Researcher: How does a minibinder grip a site where greasy methionines and aromatic rings lie among lysines and arginines? The target is a YdhG-like domain-containing protein from Mucilaginibacter.

Target sequence: MTIADHLNQQETARIPLMSELHRVILKNDTTVIATVGSMMGKQMILYTDRGSFKYGLAGSKDHITLHVLPIYGNALLHARYVELLPNAKLQKGCINFKNEAQMPLEIAAQLIADCAGIDMIAIRQNYLDKKKK

Starting binder: GSKLKLLKSADINLDDLNDKNLKKLLKKFPKYKDKIKKAVKKAKKEVKKEAKKGYNFAMVIDPLGDKMLIEVWAQYDEDDKKYYAQVYIYKEN

Structure prediction before any mutation:
Amino acid sequence: MTIADHLNQQETARIPLMSELHRVILKNDTTVIATVGSMMGKQMILYTDRGSFKYGLAGSKDHITLHVLPIYGNALLHARYVELLPNAKLQKGCINFKNEAQMPLEIAAQLIADCAGIDMIAIRQNYLDKKKK
Amino acid sequence: GSKLKLLKSADINLDDLNDKNLKKLLKKFPKYKDKIKKAVKKAKKEVKKEAKKGYNFAMVIDPLGDKMLIEVWAQYDEDDKKYYAQVYIYKEN
Repeated sequence: MTIADHLNQQETARIPLMSELHRVILKNDTTVIATVGSMMGKQMILYTDRGSFKYGLAGSKDHITLHVLPIYGNALLHARYVELLPNAKLQKGCINFKNEAQMPLEIAAQLIADCAGIDMIAIRQNYLDKKKK
Repeated sequence: GSKLKLLKSADINLDDLNDKNLKKLLKKFPKYKDKIKKAVKKAKKEVKKEAKKGYNFAMVIDPLGDKMLIEVWAQYDEDDKKYYAQVYIYKEN
């Protein structure tokens, strides 16, 4: 399944926003590649760096979910986007929203740009290095 | 440079005792079978605890030994009303 095929299967009203978010992610983080795949029981667009998950974009019944692994466990970054996205529902590592008013594309671009320099494989390597001591 | 490499990922239905992808994962890593099962069970427990707080996601990360680690993400899918997990197994070269 291609990215375009996946996007065209989404609820019609969401296709423009999800398509623009896909472009924003790839434009603002050049370290990831995008594929359609299954994660946690849901087909979505997966954005991976060297095979490791970094972002995900999924449609649900009542909202769109943007998975942003770099904000999980990053208190400063998480707090910044709680303030910048007051009309979205921020969880620990993902953001739920219904429309562009709740997820403005300019803020999404800023979010991905802030995350682009965060190396999730390096974080896991550091965890493993600490456990060897 | 990071030496860590993703060896395998698996998408698991936590509400299916006979989940095909979990069975395949355990067959691929028989030495770590008990540790993998424990991490998956812990992630299921944690996501149910997070659901009581209004969150639908939890993450567990544990060493497997032999320069390997397991990371399990668990989520409650509101559309299906089921618990799912994604398992990642990494190894340092």

Modeller: It has to cover the nonpolar patches while giving nearby charges partners or water. Every structure and outcome here is predicted, and none is measured. Mutations are always the binder's, and the residues they touch are the target's.

Researcher: Take F57Y, I61V, Y90N and E92D. Phe57 touches Met40 and Tyr72, Ile61 meets Tyr127, Tyr90 hydrogen-bonds to Ser52 and Arg124, and Glu92 pairs with Lys132. Is the predicted effect on affinity positive, negative or null?

Modeller: Negative. Tyr57 gains a hydrogen bond to His67, but Asn90 hardly reaches Arg124. Losing that ring may outweigh the gain.

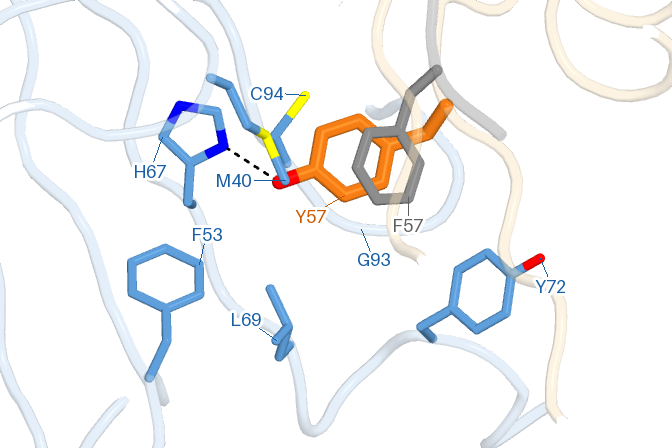
F57Y near Met40, His67 and Tyr72, with the old side chain gray, the new one orange and target residues blue. In every panel, a dashed line is a polar contact in that particular model; some don't hold up in repeat predictions, and the text doesn't count them.

Researcher: Do K3R, I61L and A85F hurt or help? Lys3's backbone bonds to Gln125, Ile61 meets Tyr127, and Ala85 grazes Met40.

Modeller: Neither, as predicted. Arg3 pairs with Asp129 but also approaches positive Lys132, effects that may cancel.

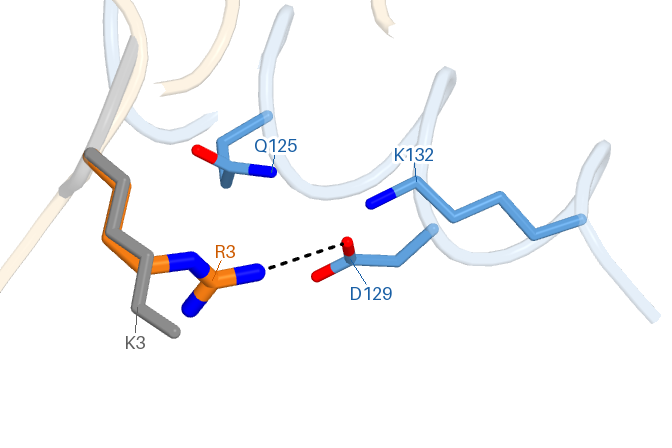
K3R with Gln125, Asp129 and Lys132.

Researcher: Classify S2G, I61Y, D80E and E92Y: enhancing, neutral or detrimental? Ser2 and Glu92 bond to Gln125, Ile61 meets Tyr127, and Asp80 grazes Gly41.

Modeller: Strongly detrimental to predicted affinity. Gly2 loses its hydrogen bond, Tyr61 its backbone bond to Tyr127, and Tyr92 the Lys132 salt bridge. New ring packing apparently cannot compensate.

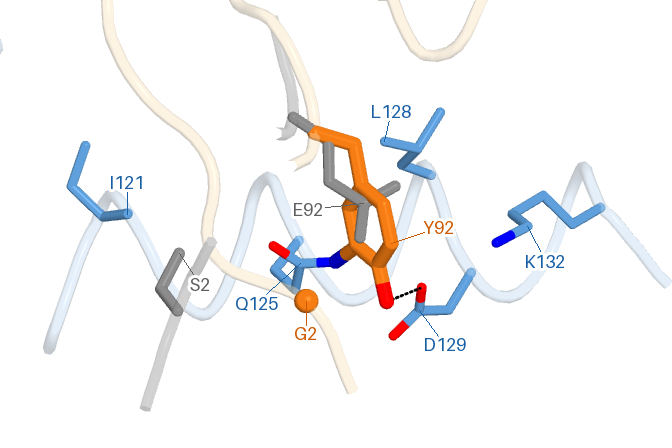
E92Y and S2G near Gln125, Asp129 and Lys132.

Researcher: Does the L6I, K67R, Q75L, Y90V mutant bind less well than the current lead? The old residues touch Gly51, Leu128 (faintly), Met40, and Ser52 with Arg124, respectively.

Modeller: Yes, far less well in the model. Ile6 adds contact with Ser52, but Val90 gives up tyrosine's hydrogen bonds and most of its packing, a plausible cause.

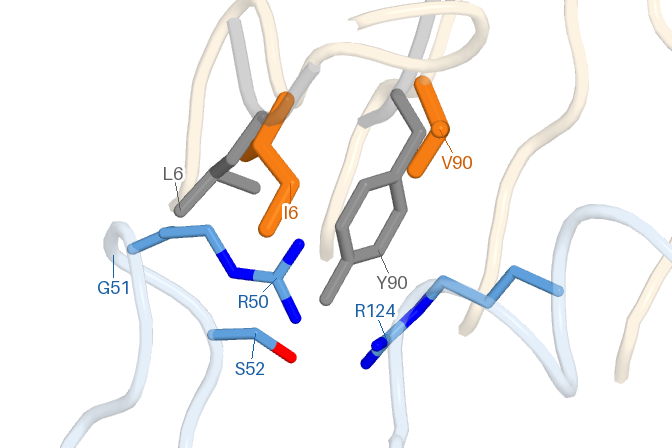
L6I and Y90V near Gly51, Ser52 and Arg124.

Researcher: What sign does the effect of L4E, L69I and A74I take? Leu4 lies against Arg124 and Gln125, Leu69 against Arg124 and Tyr127, and Ala74 grazes Met40.

Modeller: Sharply negative, by prediction. No reliable bound arrangement emerges, so contacts cannot explain it. Placing a charge where leucine packed is one suspect.

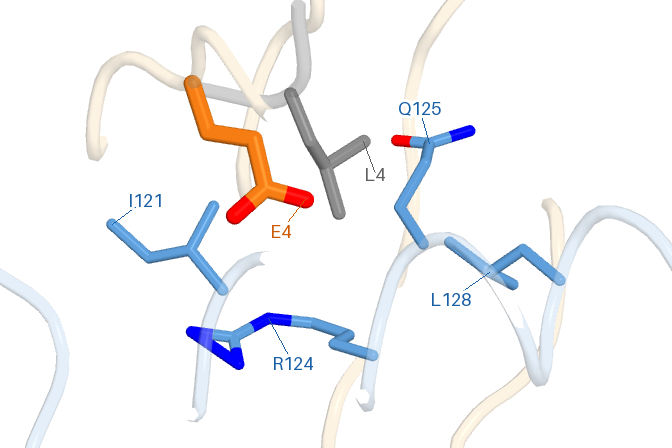
L4E with Ile121, Arg124, Gln125 and Leu128.

Researcher: Do Y55I, K67Y and L69F help or hurt? Tyr55 covers Gln91 and Lys92, Lys67 skims Leu128, and Leu69 meets Arg124 and Tyr127.

Modeller: They hurt predicted binding badly. Phe69 trades both partners for Leu128, and binder Leu4 loses its backbone bond to Gln125. The ring may displace the binder along that helix.

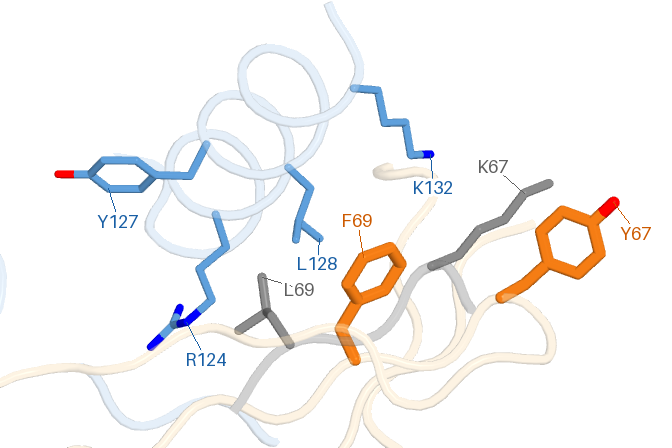
L69F and K67Y near Arg124, Tyr127 and Leu128.

Researcher: How would you classify Y88W, where the strand's tyrosine rests on Phe53?

Modeller: Neutral for computed affinity. Tryptophan keeps Phe53 and adds Met39, suggesting that either ring suffices.

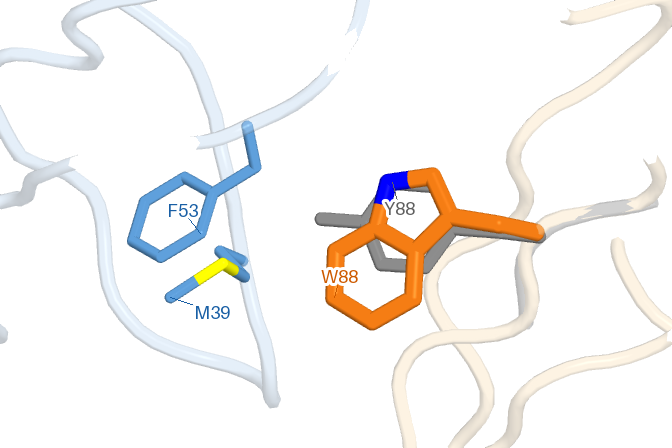
Y88W with Met39 and Phe53.

Researcher: Does I61M bind less well? This strand's isoleucine touches Tyr127 and bonds to it through the backbone.

Modeller: No, it is predicted to bind better and becomes the current lead. Met61 keeps both interactions, while binder Asp66 gains a backbone bond to Lys132. A long, flexible chain may settle against the ring more easily, though the contacts alone don't establish that.

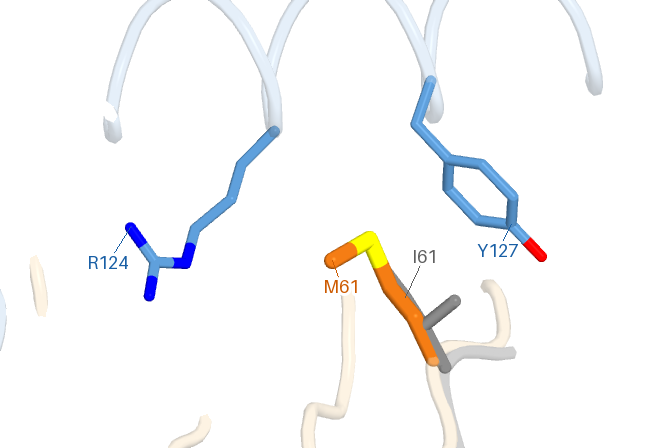
I61M with Arg124 and Tyr127.

Researcher: Is Y55N positive, negative or null? This loop tyrosine now leans on Gln91.

Modeller: Null, in the model. Asn55 scarcely touches Gln91, so the ring seems dispensable. The lead keeps tyrosine.

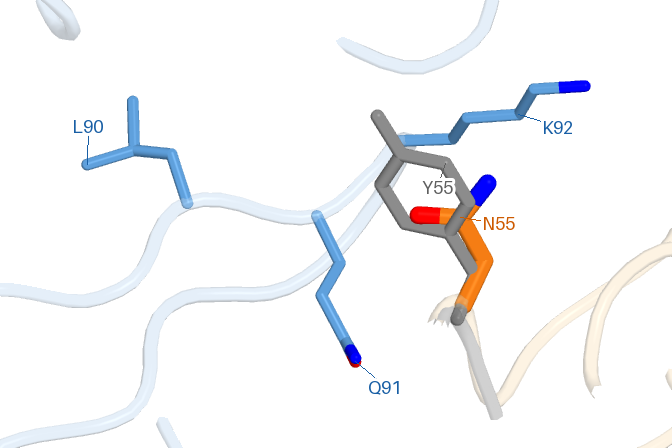
Y55N with Leu90, Gln91 and Lys92.

Researcher: Say whether E50K, A74K, Q86M and E92P hurt or help. The glutamates pair with Lys92 and Lys132, Ala74 grazes Met40, and Gln86 bonds to Met40's backbone.

Modeller: They hurt predicted binding greatly. Both salt bridges vanish, and Met86 touches Met40 without the hydrogen bond. Removing acids and adding lysines probably suits this positive surface poorly.

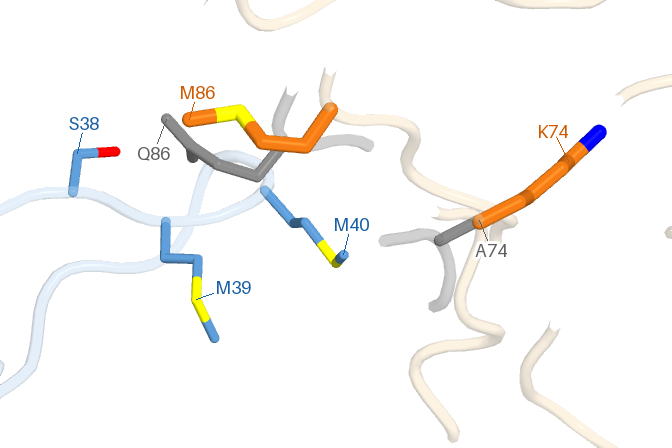
Q86M and A74K near Ser38, Met39 and Met40.

Researcher: Classify Y55N, D62N, P63R and L69V. Tyr55 touches Gln91, Asp62 skims Tyr127, Pro63 meets Tyr127 and Lys131, and Leu69 meets Arg124 and Tyr127.

Modeller: Detrimental, by prediction. Arg63 pairs with Asp129, but it and Val69 leave Tyr127 for Leu128. Since Y55N alone is neutral, that shift is the likelier problem.

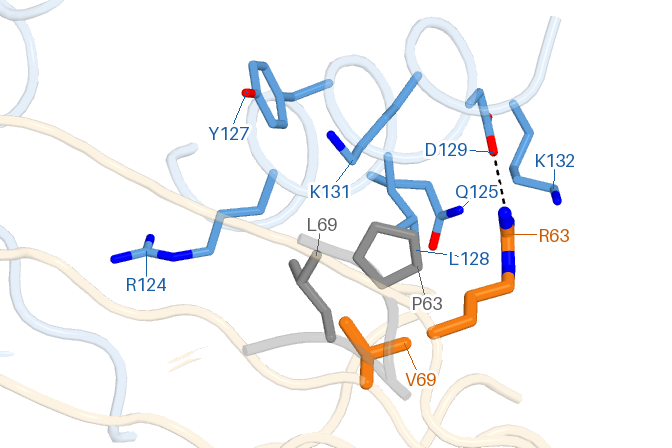
P63R and L69V near Arg124, Tyr127, Leu128 and Asp129.

Researcher: Does the L6F, Y55N, W73L, Y84H mutant bind less well? Leu6 grazes Gly51, Tyr55 touches Gln91, Trp73 covers Met39, Leu69 and Tyr72, and Tyr84 meets Met40 and Gly41.

Modeller: No, predicted binding improves, and all four carry forward. Phe6 sits more fully on Gly51, Leu73 contacts Met39 and Phe53, and His84 keeps tyrosine's partners. Shape matching may matter more than bulk, but no mutation can be singled out.

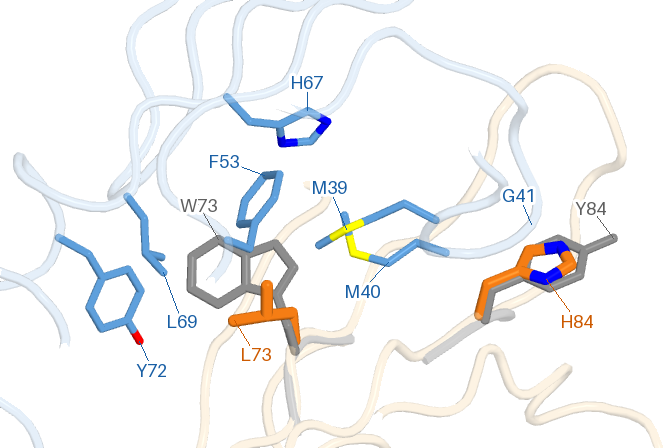
W73L and Y84H near Met39, Met40, Gly41 and Phe53.

Researcher: Are D66S, Y90E and E92L positive, negative or null? Asp66's backbone bonds to Lys132, Glu92 pairs with that lysine, and Tyr90 lies on Ser52 and Arg124.

Modeller: Negative for modelled affinity. Glu90 forms a salt bridge with Arg124, but Ser52 and both links to Lys132 are lost. One new charge pair seemingly cannot repay that.

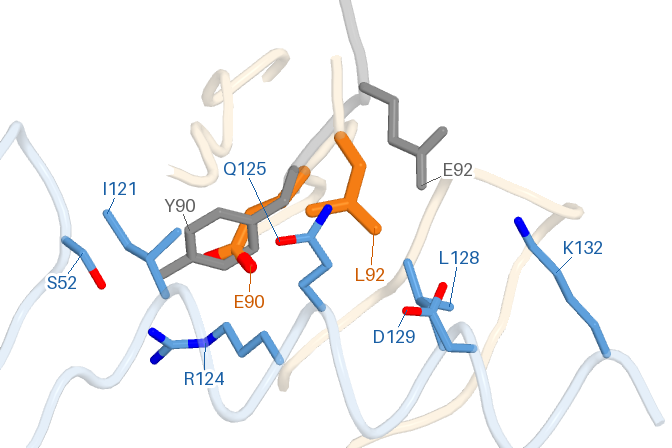
E92L and Y90E near Ser52, Arg124 and Lys132.

Researcher: Do G54Q, F57L, P63Q and Q86S hurt or help? Gly54's backbone bonds to Lys89, Phe57 spans Met40, Tyr72, Gly93 and Cys94, Pro63 touches Lys131, and Gln86 bonds to Met40's backbone.

Modeller: Neither, in the prediction. Leu57 retains all but Tyr72, and Ser86 preserves the hydrogen bond, so these smaller residues may do much the same work.

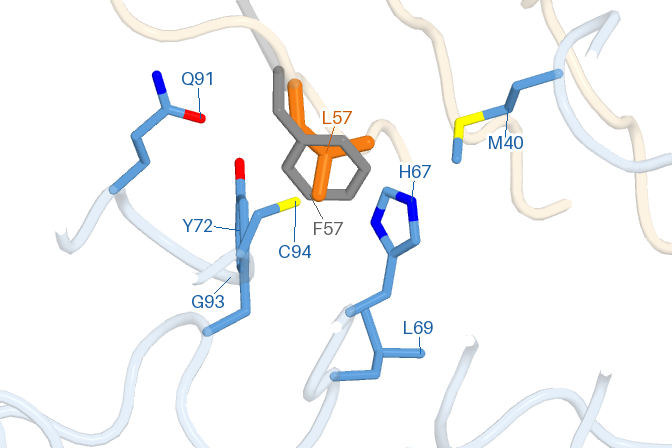
F57L near Met40, Tyr72, Gly93 and Cys94.

Researcher: Classify N56S. This loop asparagine bonds to Gln91 through backbone and side chain.

Modeller: Neutral for predicted affinity. Serine makes both bonds too, which probably explains it. The lead keeps asparagine.

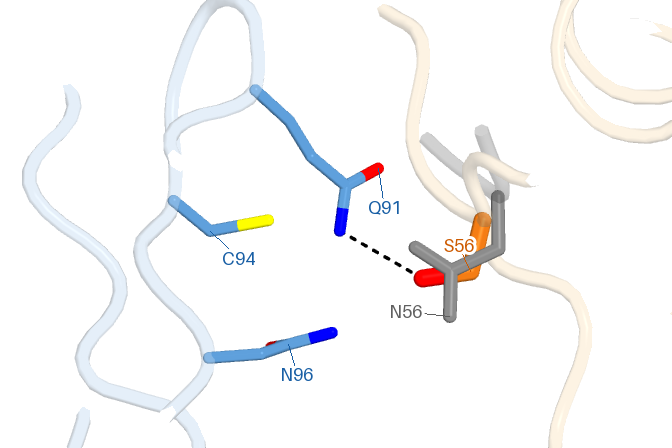
N56S with Gln91, Cys94 and Asn96.

Researcher: Does the E46K, F57M, E71D mutant bind less well? Glu46 has no lasting contact, Phe57 spans Met40, Tyr72, Gly93 and Cys94, and Glu71 pairs with Arg124.

Modeller: No, it is predicted to bind better, and all three are kept. Lys46 only brushes Tyr72, Met57 lies on Lys92 and Gly93, and Asp71 retains the salt bridge. These contacts offer no clear explanation.

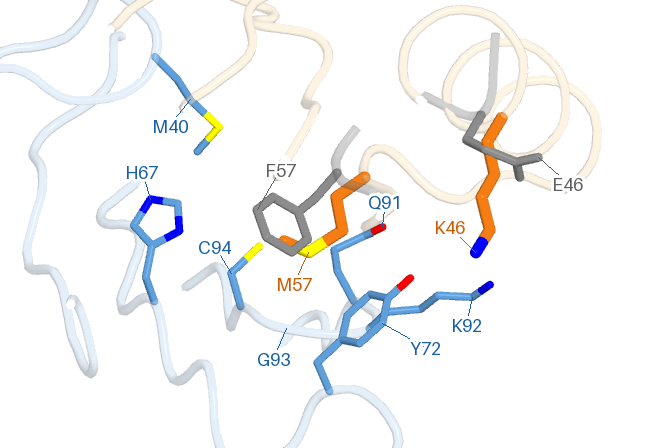
F57M and E46K near Tyr72, Lys92 and Gly93.

Researcher: Which design is best overall?

Modeller: That one, combining L6F, E46K, Y55N, F57M, I61M, E71D, W73L and Y84H. Its interface is confidently modelled, and its predicted binding far exceeds the starting design's.

Final binder: GSKLKFLKSADINLDDLNDKNLKKLLKKFPKYKDKIKKAVKKAKKKVKKEAKKGNNMAMVMDPLGDKMLIDVLAQYDEDDKKYHAQVYIYKEN

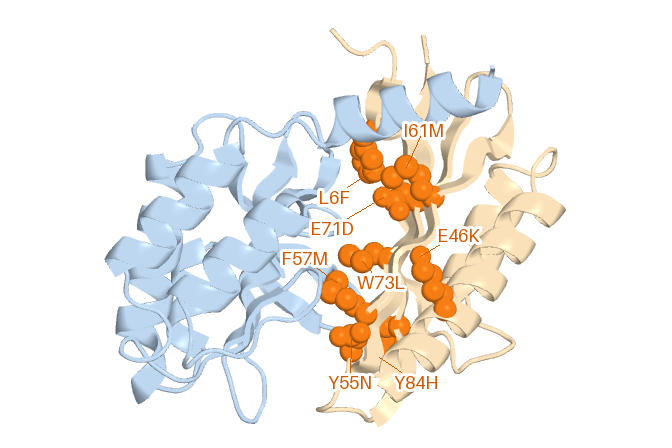
The final complex, with the target pale blue, the binder pale orange and changed side chains as orange spheres.

Researcher: What does this target want from a binder?

Modeller: The predictions favor binder Leu4, Met61 and Leu69 against the target helix bearing Arg124 and Tyr127, with Tyr90 bridging Ser52 and Arg124. Around target Met39, Met40 and Phe53, they favor nonpolar cover from position 73, a ring at 88 and backbone-directed hydrogen bonds from 11 and 86. Acids at binder 50, 71, 77, 79 and 92 meet the target's positive charges.

Binder positions 55 to 57 look tolerant. Avoid replacing Leu69, Tyr90 or Glu92, or disturbing Leu4's backbone bond to target Gln125. Each of these accompanies weaker predicted binding, though always in mutants carrying several mutations.